Q: The target is a DUF2249 domain-containing protein from Ignavibacteriota: MTFTAPEWVKENKTAFEYDAQLDLMKGIHPLNFVLSKMEELQSDEIFVLKTGFVPQPLIDKMNELGYQTFTEVVSTSLFHTYIKK

The starting nanobody, numbered sequentially, is: DVQLVESGGGLVQAGGSLRLSCAASGFTDSSYYSYWGRQAPGKGREWVSGINGSGSSTAYASSVKGRFTISRDNAKNTLYLQMNNLKPEDTALYYCVKQVVDWDDSTGSMTPEHYWGQGTQVTVSS

The two are predicted to dock like this:
Amino acid sequence: MTFTAPEWVKENKTAFEYDAQLDLMKGIHPLNFVLSKMEELQSDEIFVLKTGFVPQPLIDKMNELGYQTFTEVVSTSLFHTYIKK
Amino acid sequence: DVQLVESGGGLVQAGGSLRLSCAASGFTDSSYYSYWGRQAPGKGREWVSGINGSGSSTAYASSVKGRFTISRDNAKNTLYLQMNNLKPEDTALYYCVKQVVDWDDSTGSMTPEHYWGQGTQVTVSS
């Protein structure tokens, strides 16, 4: 597996993880939860979002708000999006 | 009017190399998750390799790891698969797929849609 993550992904601690796969299948809105946790997040901490597809619109929103993102392709149906301040 | 067009397939001897291209047109954004799949005669479809929107994360099926390299050039809307040390079992129709995810701002719902190319044939002779 070829994986070139930014150093901040490797160096900062994960404060929150959210496996959104089931919630997204149920149509539950993940954006407000992610936004709430990002407000709590410290500048040296990471939020990890786990999904069954690349959540590009959410990623775009995070970047628009000034957060840094990196999306790891874990497997055919599993993606981890790392988000920091 | 979206379209994906693969090219670069052909007949090659075992141990040889090919580079496949997938040209995308009609998409409003070039930075979607994309992957290569293949389908050998009489077999189901197999995911071969995927790449995130920026090109900074890739993954491979175990059968091709170390021999195949996926890459992308977002300025050209093109996805690539470099295939080295080809084996007869790599013989297949190779196709690219783009995963497009729509968002409804009022509900926050996200729904993936997959767009397919027609494929390019790769035949590896022993």
């Amino acid at each position: 597996m070829t994986f070139t993550a930014p150093e901040w992904v490797k160096e900062n601690k994960t404060a929150f993880e959210y496996d959104a796969q089931l919630d997204l299948m149920k149509g539950i809105h993940p954006l407000n939860f992610v936004l709430s946790k990002m407000e709590e997040l410290q500048s040296d901490e990471i939020f990890v979002l786990k999904t069954g597809f690349v959540p590009q619109p959410l990623i775009d929103k995070m970047n628009e708000l000034g957060y840094q993102t990196f999306t790891e392709v874990v497997s055919t149906s599993l993606f981890h999006t790392y988000i920091k301040k | 009017d979206v379209q994906l067009v693969e090219s670069g397939g052909g007949l090659v001897q075992a141990g040889g190399s090919l580079r496949l291209s997938c040209a995308a047109s009609g998409f409003t954004d070039s930075s979607y998750y994309s992957y290569w799949g293949r389908q050998a005669p009489g077999k189901g479809r197999e995911w071969v390799s995927g790449i995130n929107g920026s090109g900074s994360s890739t993954a491979y099926a175990s059968s091709v790891k170390g021999r195949f390299t996926i890459s992308r050039d977002n300025a050209k809307n093109t996805l690539y698969l470099q295939m080295n040390n080809l084996k007869p079992e790599d013989t297949a129709l190779y196709y690219c797929v783009k995963q497009v995810v729509d968002w409804d701002d009022s509900t926050g719902s996200m729904t993936p849609e997959h767009y397919w190319g027609q494929g390019t044939q790769v035949t590896v002779s022993s």

A: All structures and binding changes here are computed predictions, not measurements.

Q: Does the Q99V mutant bind more tightly or more loosely than the starting design?

A: Far more loosely, by prediction. The binder's Gln99, in CDR3, rests against target Phe53 and hydrogen-bonds to the backbone of target Val54. Valine's side chain cannot make that bond, and the mutant has no reliable pose.

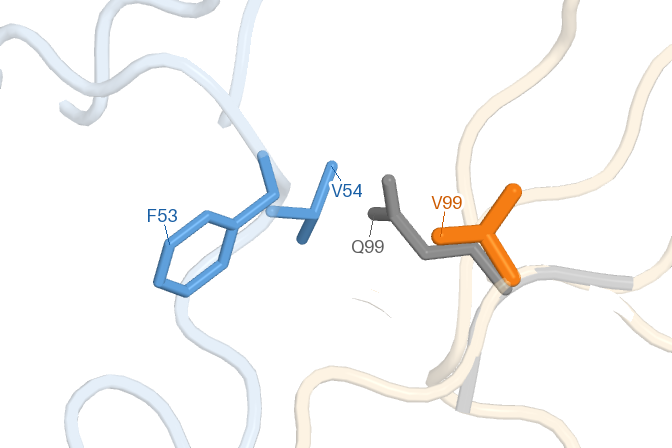
Q99V overlaid on the earlier pose near target Phe53 and Val54, with the old side chain gray, the new one orange and target residues blue. The close-ups each come from a single predicted structure, whose polar contacts are dashed; some don't hold up in repeat predictions, and the text doesn't count them.

Q: Is P112A an upgrade?

A: No, a large predicted downgrade. The binder's Pro112, in CDR3, also lies against target Phe53, and with alanine no convincing complex emerges. The proline ring may both cover the aromatic side chain and stiffen the loop.

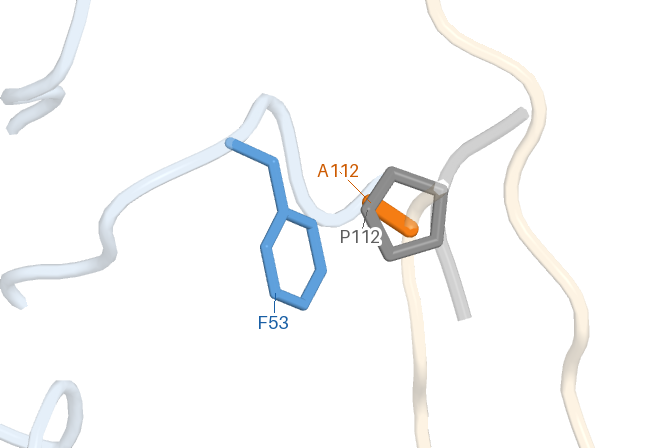
P112A beside target Phe53.

Q: Is binding preserved, improved or reduced following G50L with T107F?

A: Sharply reduced in the model, with no dependable pose. The binder's Gly50, in CDR2, grazes target Val73, while its Thr107, in CDR3, has no steady contact. Leucine may not fit, but either change could be responsible.

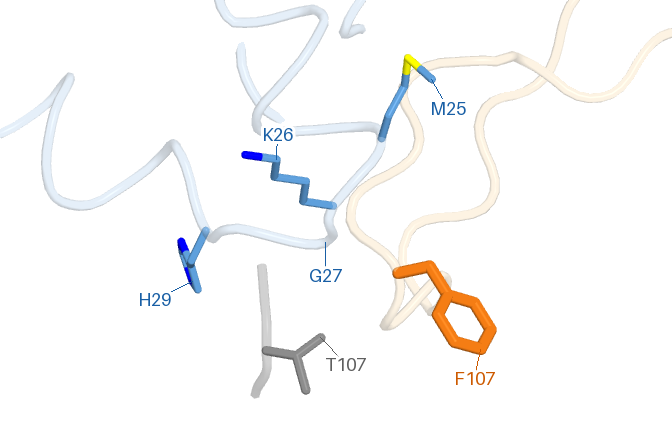
T107F overlaid on the earlier pose near target Met25, Lys26, Gly27 and His29.

Q: True or false: T58D with D102I makes a weaker binder.

A: False, it is predicted to be stronger and becomes the current lead. In the binder's CDR2, Thr58 hydrogen-bonds to the backbone of target Thr2, and Asp58 bonds to that residue differently. In its CDR3, Asp102 brushes target Pro57, whereas Ile102 has no lasting contact. Elsewhere, binder Trp47 gains target Ser75, and binder Ser109 and Met110 engage target His29. Those additions may help, but neither change can be credited alone.

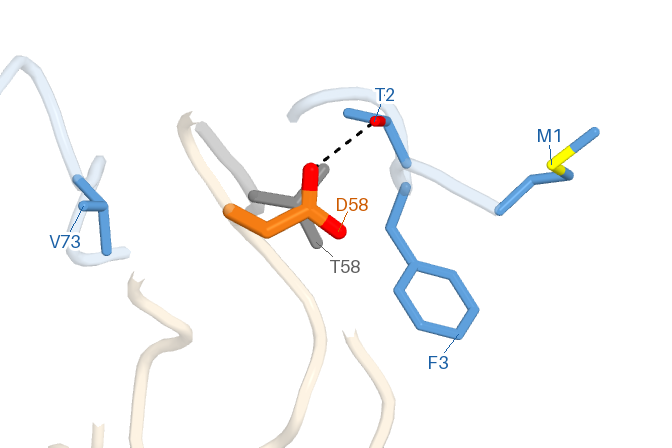
T58D with target Met1, Thr2, Phe3 and Val73.

Q: True or false: relative to the current lead, Y33G with S57R would favor binding.

A: False; it is expected to disfavor binding strongly, and its placement is uncertain. The binder's Tyr33, in CDR1, covers target Val54, Val73 and Phe79. Its Ser57, in CDR2, sits against a target strand and bonds to the backbone of Val73. Glycine strips away the aromatic cover and arginine may crowd the strand, so both are suspects.

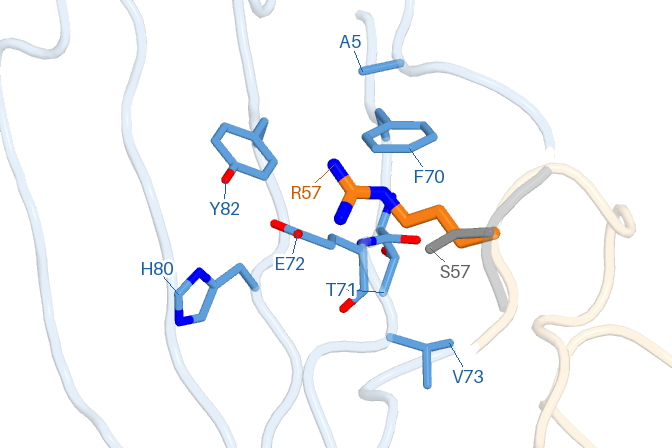
S57R overlaid on the earlier pose near target Phe70, Thr71, Glu72 and Val73.

Q: Would S57R with P112K tighten or loosen the grip?

A: Loosen it greatly, the model suggests, leaving no trustworthy pose. Long, positive side chains replace two compact binder residues, Ser57 by target Val73 and Pro112 on target Phe53. Alanine already does badly at 112, so losing proline might suffice.

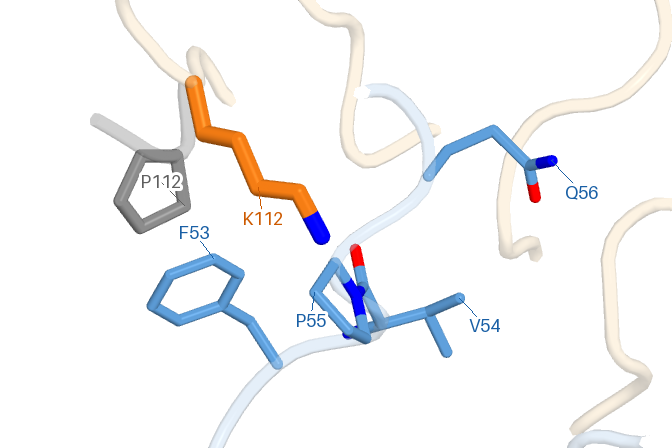
P112K overlaid on the earlier pose near target Phe53, Val54, Pro55 and Gln56.

Q: Does Q99E bind more tightly or more loosely than the current lead?

A: More tightly, as computed, and the change is kept. The binder's Glu99 has glutamine's reach and retains both the contact with target Phe53 and the bond to the target's Val54 backbone. These unchanged contacts do not explain the gain, though backbone hydrogen bonds appear elsewhere, from binder Ser56 and Asp58 to target Thr4 and Thr2 respectively.

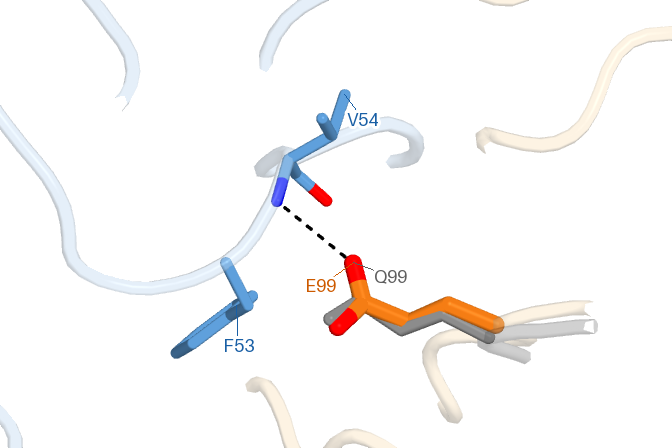
Q99E with target Phe53 and Val54.

Q: Is I51L with W103M an upgrade?

A: No, a predicted downgrade. The binder's Trp103, in CDR3, spans target Leu31, Pro57 and Leu58, a hydrophobic patch on helices, and methionine misses Leu58. At binder position 51, in CDR2, either residue only skims target Val73. The backbone bonds to target Thr2 and Thr4 also disappear, so the cause is unresolved.

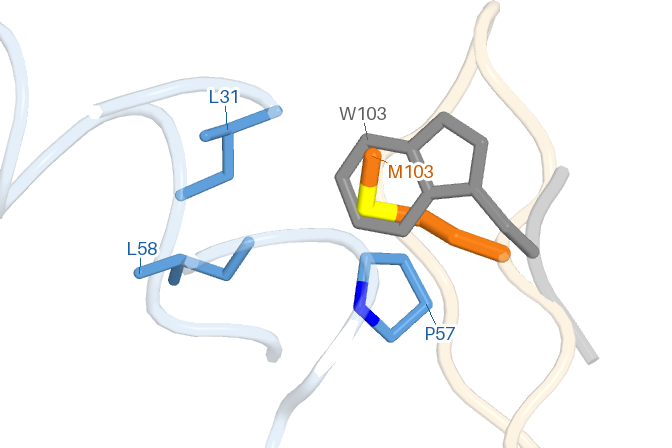
W103M with target Leu31, Pro57 and Leu58.

Q: Is binding preserved, improved or reduced following G55P?

A: Improved in the prediction, making this the current lead. The binder's Gly55, in CDR2, has no stable partner, but proline lies against target Phe3. Binder Ile51 and Asp58 join it there, and binder Ser56 meets target Phe70. The backbone bonds to target Thr2 and Thr4 are lost, so the new packing, perhaps with a stiffer loop, seems to outweigh them.

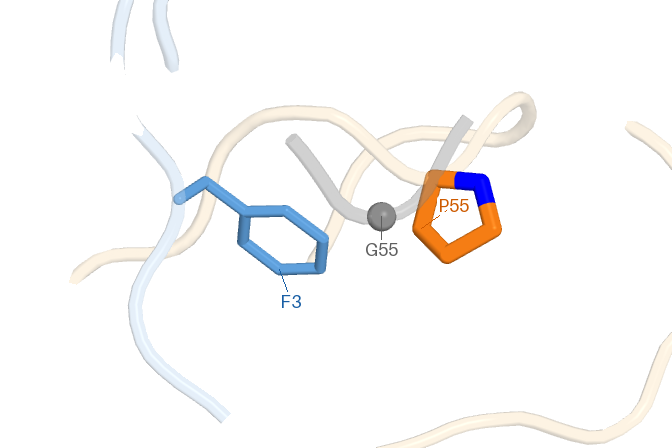
G55P beside target Phe3.

Q: True or false: E99V makes a weaker binder.

A: True, it is modelled as weaker. The binder's Glu99 reaches target Phe53 and Val54, while Val99 holds neither. As with Q99V, a short, nonpolar side chain seems unsuited to reaching and bonding with the target backbone.

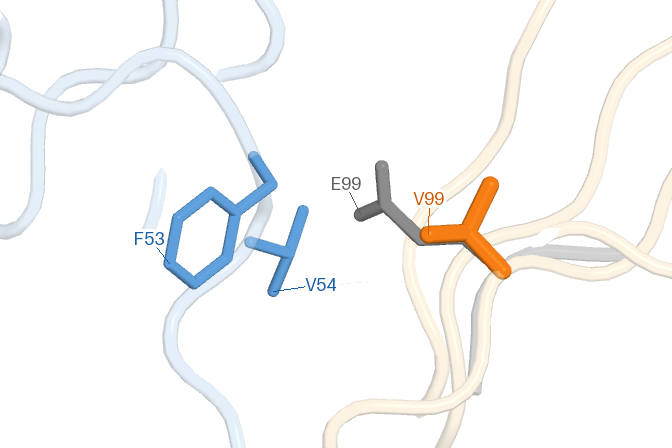
E99V with target Phe53 and Val54.

Q: True or false: S57M with M110S would favor binding.

A: False; predicted binding falls steeply, and the pose shifts. The binder's Met110, in CDR3, nestles among target Pro30, Phe53, Pro55 and Leu58, whereas small, polar serine only grazes target His29 and Phe53. Binder Met57 touches target Thr71, giving up serine's contacts with target Glu72 and Val73, including the backbone bond. Binder Tyr33 also slips off target Val73. Either change could drive the loss.

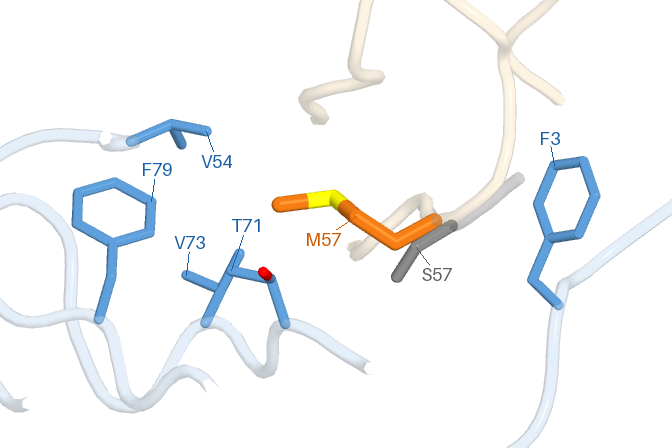
S57M, with the old binder overlaid on the new pose, near target Phe3, Val54, Thr71, Val73 and Phe79.

Q: Would W103F tighten or loosen the grip?

A: Neither, likely: computed binding is about the same, and the current lead keeps tryptophan. Binder Phe103 holds target Leu31 and Pro57 but loses Leu58, while binder Met110 picks up target Pro57. A smaller aromatic ring appears sufficient, so losing Leu58 may not by itself explain the earlier mutant containing W103M.

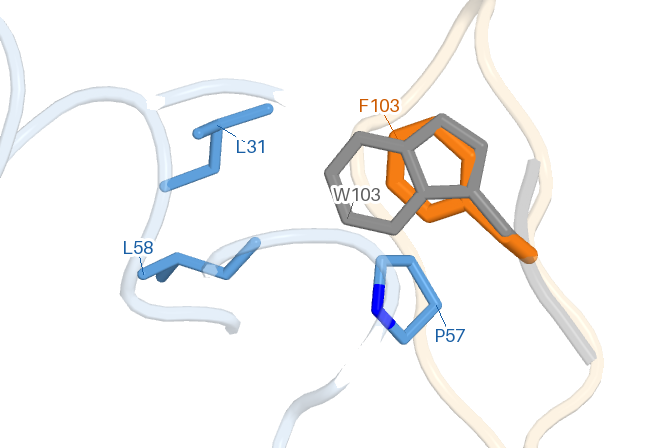
W103F with target Leu31, Pro57 and Leu58.

Q: Does E99D bind more tightly or more loosely?

A: Far more loosely, by prediction. Binder Asp99 keeps glutamate's charge but is one carbon shorter, and the contacts with target Phe53 and Val54 vanish. Since neutral glutamine makes both, reach appears to matter more than charge.

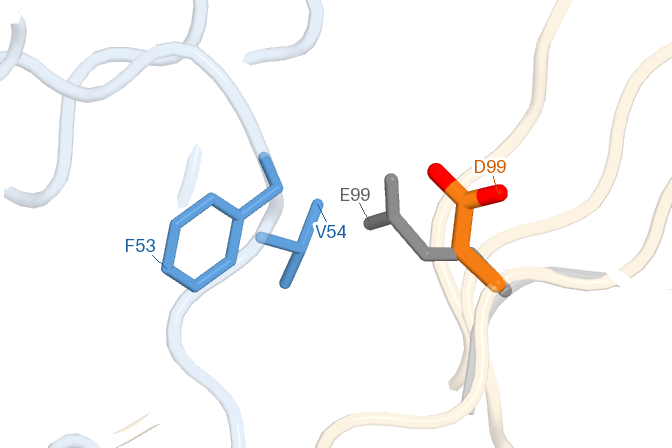
E99D with target Phe53 and Val54.

Q: Is A59F an upgrade?

A: No, a downgrade in the model. The binder's Ala59, in CDR2, touches target Val73, and phenylalanine extends this to target Val74, Ser75 and Thr76. The contacts do not explain the loss, although a bulky ring may sit awkwardly against this strand.

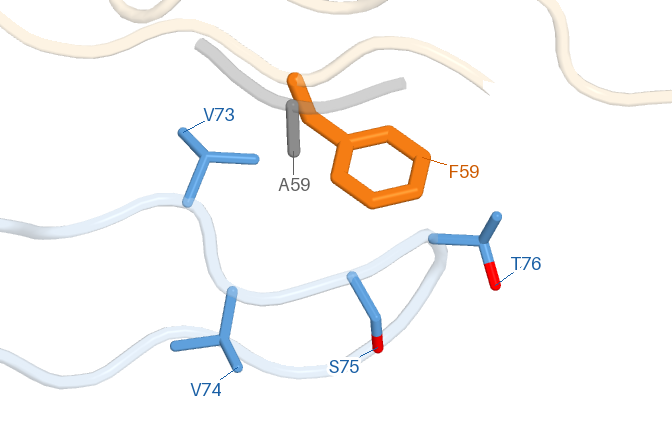
A59F with target Val73, Val74, Ser75 and Thr76.

Q: Is binding preserved, improved or reduced following G50R?

A: Greatly reduced, as predicted, with no credible pose. The binder's Gly50 lies just against target Val73, where there may be little room for a side chain. That would also fit the earlier mutant containing G50L.

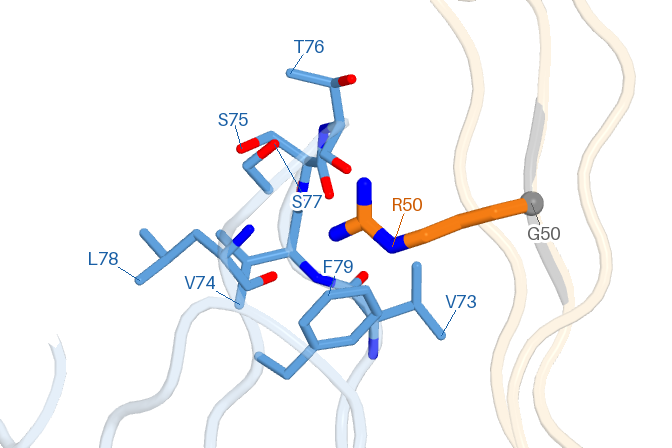
G50R overlaid on the earlier pose near target Val73 through Phe79.

Q: True or false: S56A makes a weaker binder.

A: True, it is expected to be weaker. The binder's Ser56, in CDR2, leans on target Phe70, while alanine has no steady contact. Binder Asn52 loses its bond to the target's Thr71 backbone, and binder Ile51 and Asp58 leave target Phe3. Other contacts form, including binder Pro55 with target Phe70, but apparently do not compensate. The hydroxyl may help organize the loop.

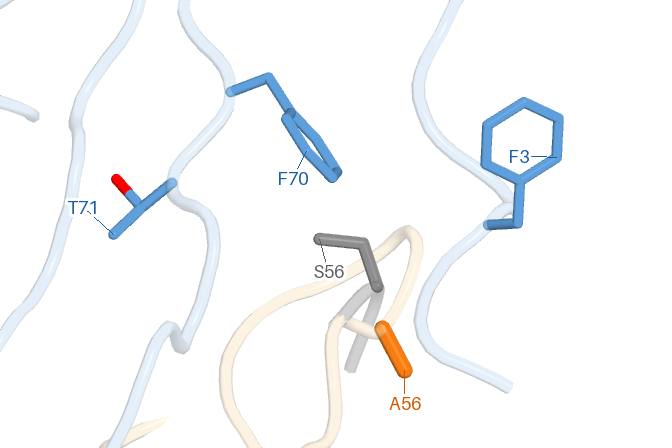
S56A with target Phe3, Phe70 and Thr71.

Q: Which design is best overall?

A: The one carrying G55P, T58D, Q99E and D102I. It is predicted to bind far better than the start, with a confidently modelled interface: DVQLVESGGGLVQAGGSLRLSCAASGFTDSSYYSYWGRQAPGKGREWVSGINGSPSSDAYASSVKGRFTISRDNAKNTLYLQMNNLKPEDTALYYCVKEVVIWDDSTGSMTPEHYWGQGTQVTVSS

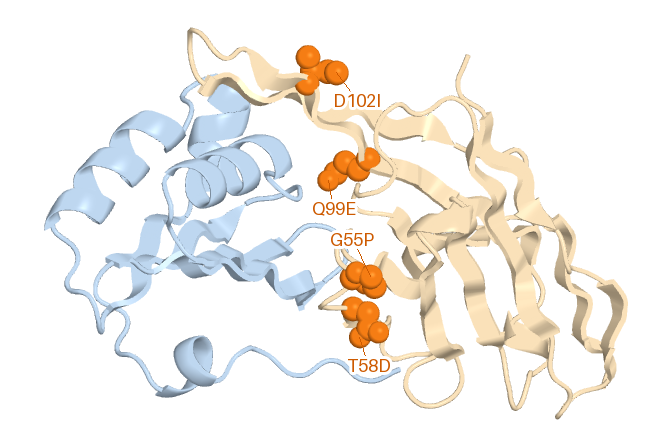
The final complex, with the target pale blue, the binder pale orange and side chains that differ from the start as orange spheres.

Q: What does this target want from a binder?

A: The predictions favor a CDR3 that surrounds target Phe53 and the neighboring helical patch with hydrophobic side chains: Val101, Met110, Pro112 and an aromatic ring at 103, either tryptophan or phenylalanine. Binder position 99 does best with a polar side chain long enough to reach the target's Val54 backbone, with glutamate ahead of glutamine.

Along the target strand around Val73, they favor the binder's aromatic Tyr33 and framework Trp47, small residues at 50 and 59, and compact polar ones at 52, 56 and 57. Binder Pro55 adds packing on target Phe3, while Asp58 and Ile102 are supported only as a pair. The cases for binder Tyr33, Ser57 and Met110 also come from paired changes, and those for Trp47, Asn52 and Val101 from contacts alone.

The predictions disfavor shortening binder residue 99, replacing Pro112, removing the Ser56 hydroxyl, and adding bulk at 50, 59 or probably 57, even when the larger side chain touches more of the target.